# Nanobody mutations against flagellar assembly factor FliW

Target, FliW from Niallia: MEIKTKFHGNVAIEKDKIIRFEQGLPGFEEEKEFYILPLEGGADLFVLQSVATPSLAFVMIDPFLYFKEYAVKIPEDVKELLNIQDTKEVVIFSLLTIKEELKSITANLQGPIVINDRLKRGKQVILVDSDYQTKHELFLFKEQKEGSK

Starting nanobody (VHH), numbered sequentially along the chain: QVQLVESGGGSVQAGGSLRLSCAASGQTSSILIMGWFRQAPGKEREGVAALLVALGITYYADSVKGRFTVSLDNAKNTVYLQMNSLKPEDTALYYCAAPTPKKRSLSELLEFNYWGQGTQVTVSA

All structures and binding outcomes here were computed, and none were measured.

Trial 1. K103I+F112H changed two CDR3 residues of the starting design, the first baseline. Binder K103 had hydrogen-bonded to the backbone of target F64 and lain against L65 and K68, while binder F112 had contacted target F139, F141 and Q144. The predicted affinity conferred by the pair trailed the baseline's by a wide margin. The variant could not be placed reliably on the target, so no contacts showed which mutation was responsible.

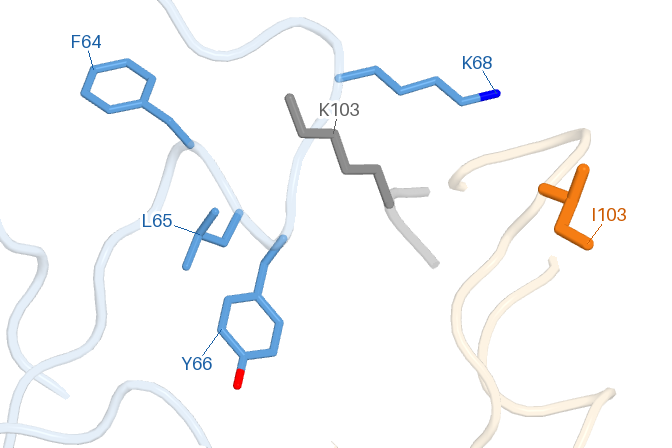
K103I laid onto the baseline pose near target F64, L65, Y66 and K68, with the old side chain gray, the new one orange and target residues blue. Dashes in these pictures mark polar contacts in a single prediction; the discussion ignores those that don't recur across predictions.

Trial 2. I31R+I57M+K103Y altered all three CDRs. Binder I31 had grazed target A43, I57 had rested on target I98, and K103 had engaged target F64, L65 and K68. The variant was expected to bind less tightly than the baseline. M57 kept the I98 contact, but R31 only brushed target G41, and Y103 only target K68. The lost hydrogen bond and packing at position 103 were a plausible cause, though not an isolated one.

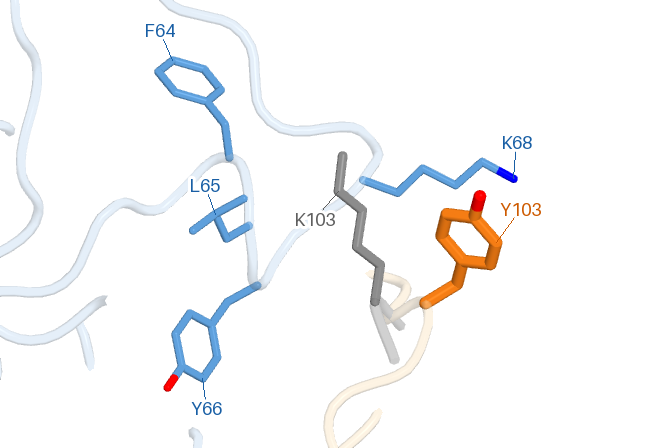
K103Y beside target F64, L65, Y66 and K68.

Trial 3. I57V shortened the CDR2 side chain that rested on target I98. Against the baseline, predicted binding was a tie, and the mutation was not kept. V57 left I98 and scarcely reached target L102, while binder L32 picked up target A43. The contact between position 57 and I98 appeared dispensable.

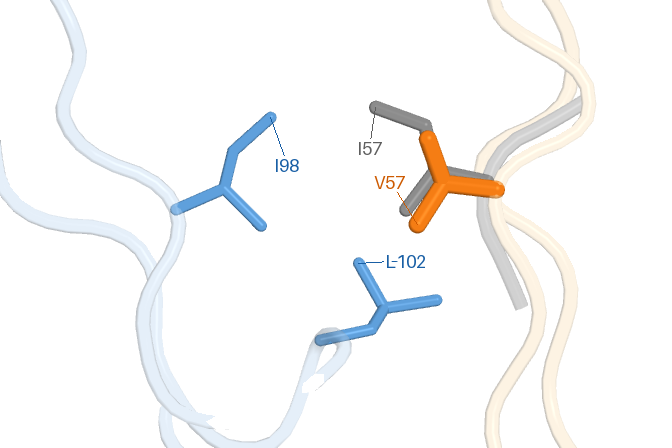
I57V with target I98 and L102.

Trial 4. E111D shortened an acidic CDR3 residue that had lightly touched target Q144. Where this mutation was made, modelled affinity was preserved, and the baseline stood. D111 hydrogen-bonded to Q144, while binder L110 lost contact with target F139. A hydrogen bond to a loop may have been worth little, since water competes for such partners.

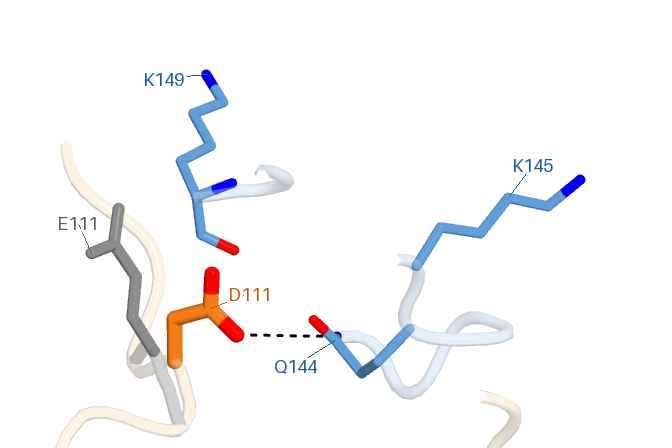
E111D with target Q144, K145 and K149.

Trial 5. L55I+S105N+L106Q spanned CDR2 and CDR3. Binder L55 had nestled against target F7, L39 and V59, and S105 had skimmed target F67, K68 and E69. Binder L106 had packed against target F67, Y132 and H136, its backbone bonding to E69 and H136. Once these mutations were introduced, the predicted interaction weakened. I55 lost V59, N105 had no stable contact, and Q106 merely grazed F67 and E69. Binder K103 also lost its bond to target F64. Putting a polar amide among aromatic rings probably contributed.

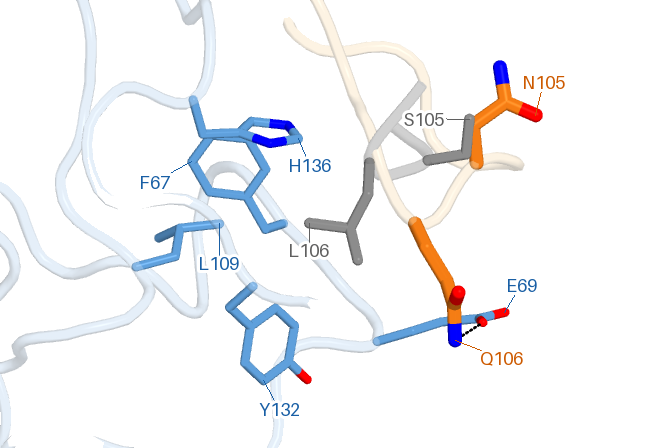
L106Q and S105N near target F67, E69, Y132 and H136.

Trial 6. S29F+K103R+R104G replaced three residues that bonded to the target's backbone: S29 at A43, K103 at F64, and R104 at Y66 and K68. According to the prediction, the binder became worse at holding the target. F29 and R103 made no lasting contacts, and G104 hardly reached K68, although binder S30 took over a bond to A43. Glycine's flexibility may have loosened the main-chain pairing of CDR3, but the three effects could not be separated.

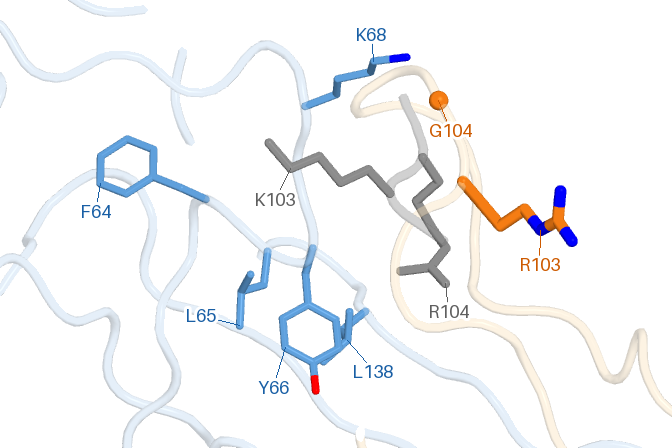
K103R and R104G near target F64, L65, Y66 and K68.

Trial 7. L32F+L106Q replaced a CDR1 leucine that touched target L45 and the CDR3 leucine lying against target F67, Y132 and H136. The computed affinity conferred by the pair fell short of the baseline's. F32 kept L45 and added target Y66. Q106 retained Y132 and H136 but lost F67 and the backbone bond to target E69, and binder K103 again lost its bond to target F64. The resemblance to trial 5 suggested that glutamine suited this aromatic patch poorly.

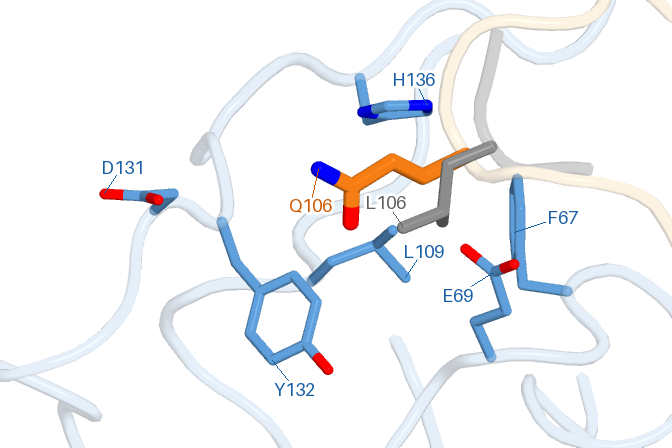
L106Q among target F67, E69, Y132 and H136.

Trial 8. S29I+Y59E+K103N changed one residue in each CDR. Binder Y59 had lain across target E101, L102, K103 and F141, while binder S29 and K103 had bonded to the target backbone at A43 and F64. The variant was predicted to bind far less tightly than the baseline. No dependable bound structure emerged. Swapping a ring for a negative charge near target E101 could have hurt, as could shortening binder residue 103.

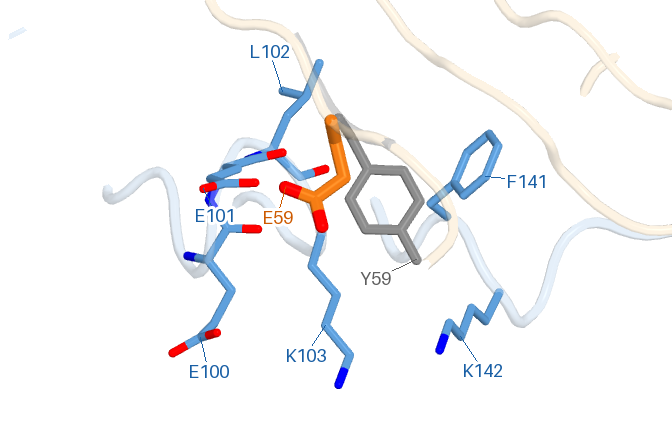
Y59E laid onto the baseline pose near target E100, E101, L102, K103 and F141.

Trial 9. R104I+S105H changed neighbors in CDR3. R104 had paired its backbone with target Y66 and K68, and S105 had only skimmed target F67, K68 and E69. In predicted binding, the advantage went to the variant, which became the baseline. I104 kept the backbone pairing and added packing against F67, while H105 lay against K68 and E69 and hydrogen-bonded to both. Isoleucine favors an extended backbone and offers a nonpolar surface to a phenyl ring, which may have helped, though either mutation could have supplied the gain.

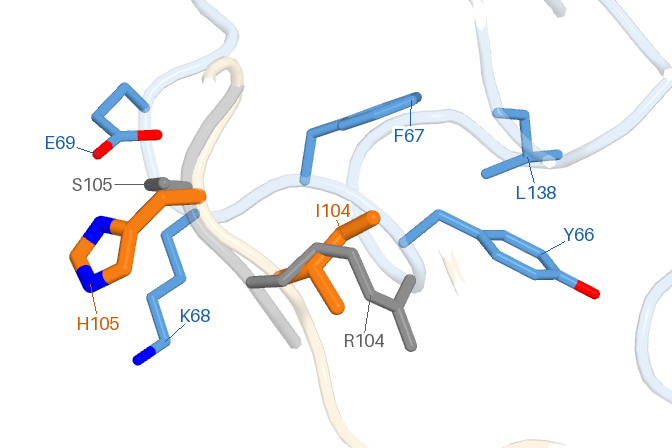
R104I and S105H along target Y66, F67, K68 and E69.

Trial 10. I57T+Y59H+K103R revisited CDR2 and CDR3. In the new baseline, I57 touched target I98, and Y59 contacted target K103 and F141 and bonded to E143. Binder K103 bonded to target F64 and lay along L65, Y66 and K68. Where these mutations were made, predicted affinity climbed, and all three were carried forward. T57 made only glancing contacts, H59 bonded to the backbone of target E101 and added L102, and R103 extended its packing to target F67. Framework residues G47 and A61 also engaged target E143, although binder D62 brought a like charge near it and binder F37 and F112 left F141. The gain may have come from this broader resettling.

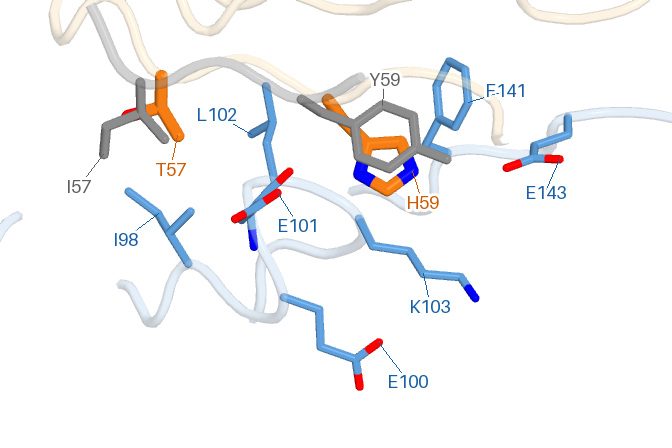
Y59H and I57T near target I98, E101, L102, K103, F141 and E143.

Trial 11. H59Y+H105S+L109T combined two reversions with a new CDR3 mutation. H59 had engaged target E101, L102, K103 and F141, H105 had held target K68 and E69, and binder L109 had rested on target E137 and L138. With the three introduced, the modelled interaction weakened. Y59 lost E101 and L102, S105 made only faint contacts, and T109 kept both partners. The backbone bond between binder G47 and target E143 also disappeared, so several small losses may have added up.

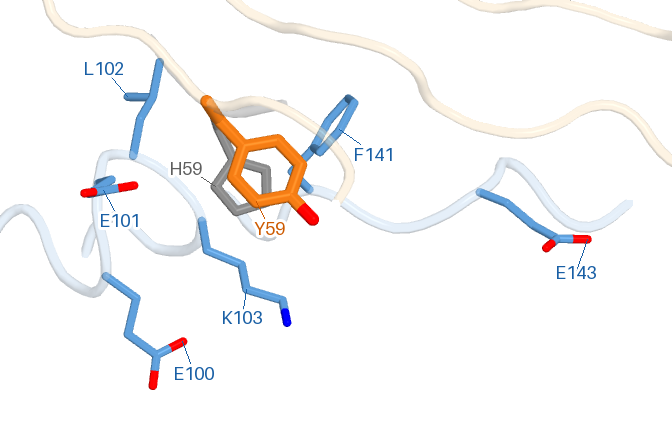
H59Y beside target E101, L102, K103, F141 and E143.

Trial 12. H105S alone removed the histidine that lay against target K68 and bonded to E69. According to the prediction, the binder was no better or worse at holding the target, and H105 stayed. S105 barely reached these residues, while binder L106 regained target Y132. The histidine's contacts thus seemed optional, which pointed indirectly to R104I as the more useful mutation in trial 9.

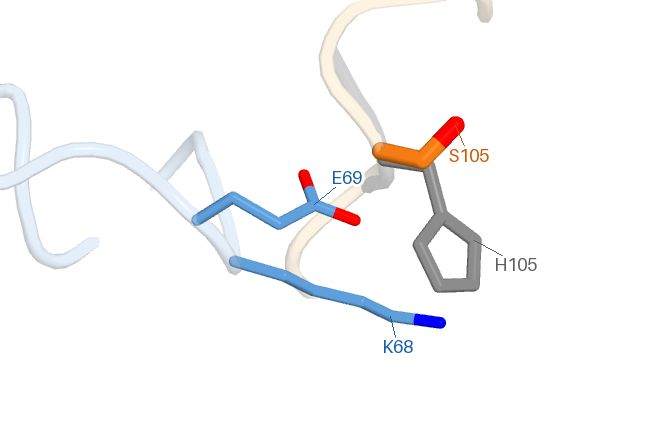
H105S with target K68 and E69.

Trial 13. L109T alone put a smaller, more polar residue where the binder met target E137 and L138. The predicted affinity it conferred about equaled that of the baseline, which was retained. T109 kept both contacts, suggesting that a full leucine was unnecessary. Elsewhere, binder H59 gained a bond to the backbone of target E100, and binder L106 lost its bond to target H136.

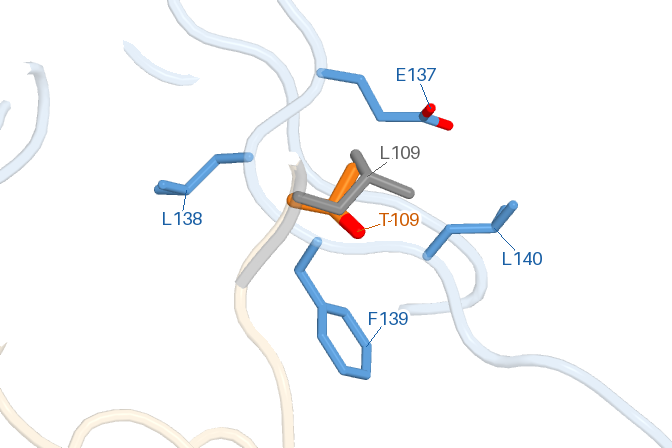
L109T along target E137, L138, F139 and L140.

Trial 14. P99L replaced a CDR3 proline that had no consistent contact with the target. The variant was expected to bind more tightly than the baseline and took its place. L99 reached target F139, binder T57 and H59 settled against target E101, and H59 bonded to the backbone of target E100. Leucine probably helped by covering more of the F139 ring, although removing proline's backbone constraint could also have mattered.

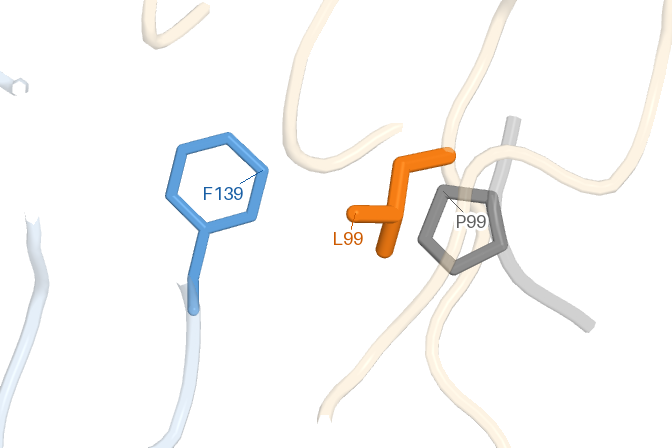
P99L beside target F139.

Trial 15. I33Y+L52Y enlarged two aliphatic residues. I33 in CDR1 had touched target F139, and L52 in CDR2 had sat against target I98 and L102. In predicted binding, the advantage lay heavily with the baseline. Y33 met target L140 instead of F139, Y52 traded L102 for target L45, and binder T57 and H59 lost their hold on target E101. One or both rings were probably too bulky for these nonpolar sites and displaced CDR2.

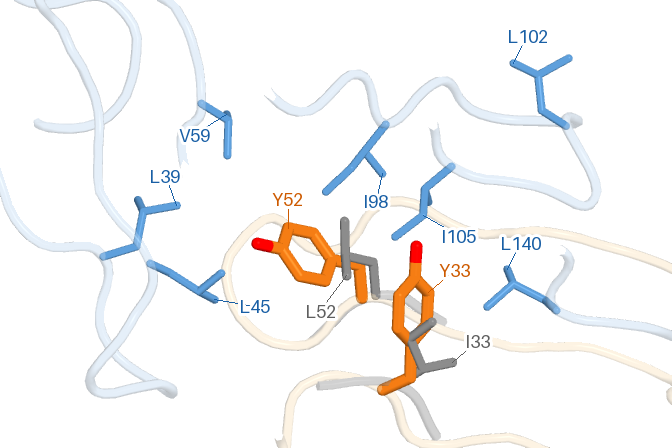
L52Y and I33Y among target L45, I98, L102 and L140.

Trial 16. H59Y alone replaced the histidine that bonded to the backbone of target E100 and E101 and contacted target L102, K103 and F141. With this reversion, computed affinity was preserved, and H59 stayed. Y59 kept the latter three contacts and bonded to target E143, while binder F37 and F112 returned to F141. Either polar ring seemed to serve. Each mutation from trial 11 had now been tolerated singly, though this one was tested with L99 present.

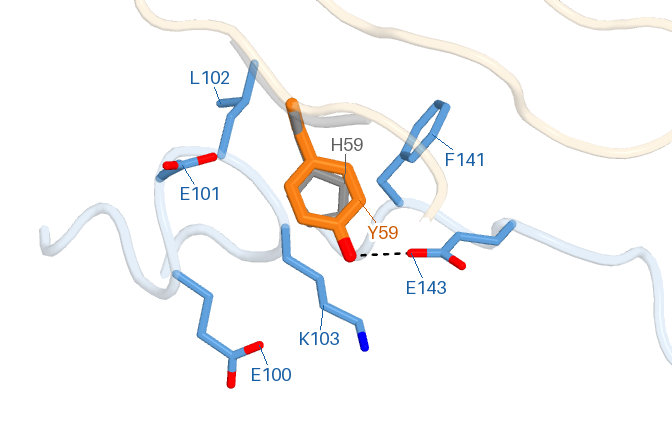
H59Y near target E100, E101, L102, K103, F141 and E143.

Trial 17. L32I+H59F+L106V touched all three CDRs. L32 had contacted target L45, H59 had bonded to target E100 and E101, and L106 had held target F67, E69 and H136. Once the mutations were introduced, the predicted interaction weakened. I32 moved to target Y66, F59 still met target K103 and F141 but made no hydrogen bonds, and V106 kept only packing against H136. Valine's shorter reach and phenylalanine's lack of a polar group were both plausible causes.

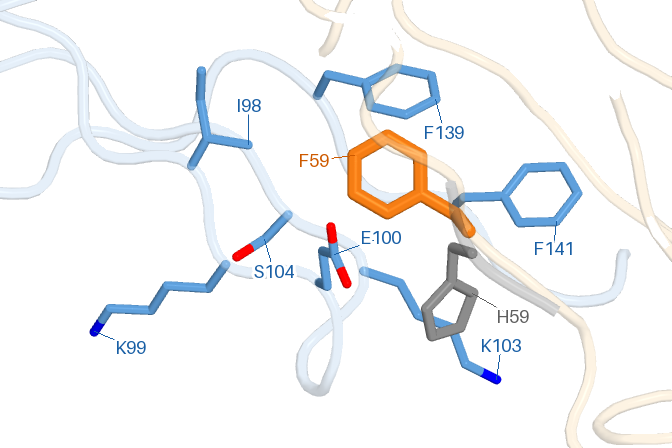
H59F near target E100, K103, F139 and F141.

Trial 18. A50V enlarged a small CDR2 residue facing target F141. According to the prediction, it left the binder's hold on the target about the same, and it was not adopted. V50 kept F141 and added target L102, and binder A61 also reached F141. There appeared to be room for valine, but the contacts did not explain why the extra packing brought no gain.

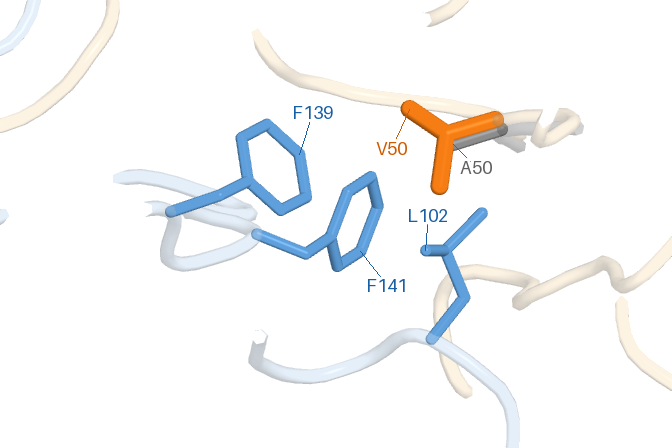
A50V with target L102, F139 and F141.

The best design carried I57T+Y59H+P99L+K103R+R104I+S105H, from trials 9, 10 and 14. It had a confidently modelled interface and was predicted to bind far better than the starting nanobody.

Final sequence: QVQLVESGGGSVQAGGSLRLSCAASGQTSSILIMGWFRQAPGKEREGVAALLVALGTTHYADSVKGRFTVSLDNAKNTVYLQMNSLKPEDTALYYCAALTPKRIHLSELLEFNYWGQGTQVTVSA

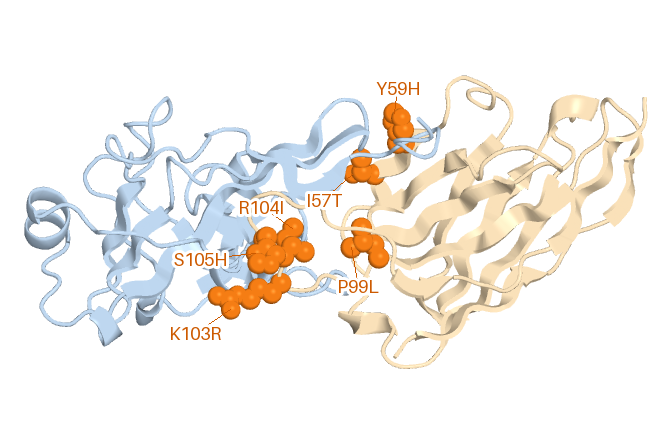
The whole final complex, with the target pale blue, the binder pale orange and the side chains that differ from the start as orange spheres.

The predictions favored a CDR3 that formed backbone hydrogen bonds with target Y66, K68, E69, H136 and L138 while covering nearby rings with aliphatic side chains. Binder I104 lay on target F67, L106 against target F67 and H136, and L110 on target Y66 and L138. Leucine at binder position 99, on target F139, was the only gain traced to a single mutation. Binder position 103 appeared to need a long, basic side chain, either lysine or arginine, although it was never changed alone.

In CDR1 and CDR2, the favored designs kept medium-sized nonpolar residues: I33 on target F139, L52 on target I98 and L102, and L55 on target F7 and L39. At binder position 59 they had a ring able to hydrogen-bond, histidine or tyrosine, between the target loop around L102 and F141. Binder positions 50, 57, 105, 109 and 111 each tolerated the single substitution tried, so a contact gained or lost did not always move predicted affinity.

The predictions argued against glutamine or valine at binder position 106, glycine at 104, uncharged residues at 103, glutamate or phenylalanine at 59, and tyrosines at 33 and 52. Each of these was seen only in combination, so the individual blame remained an inference. They also favored checking tolerated mutations together, since three that were neutral separately lowered predicted binding when combined.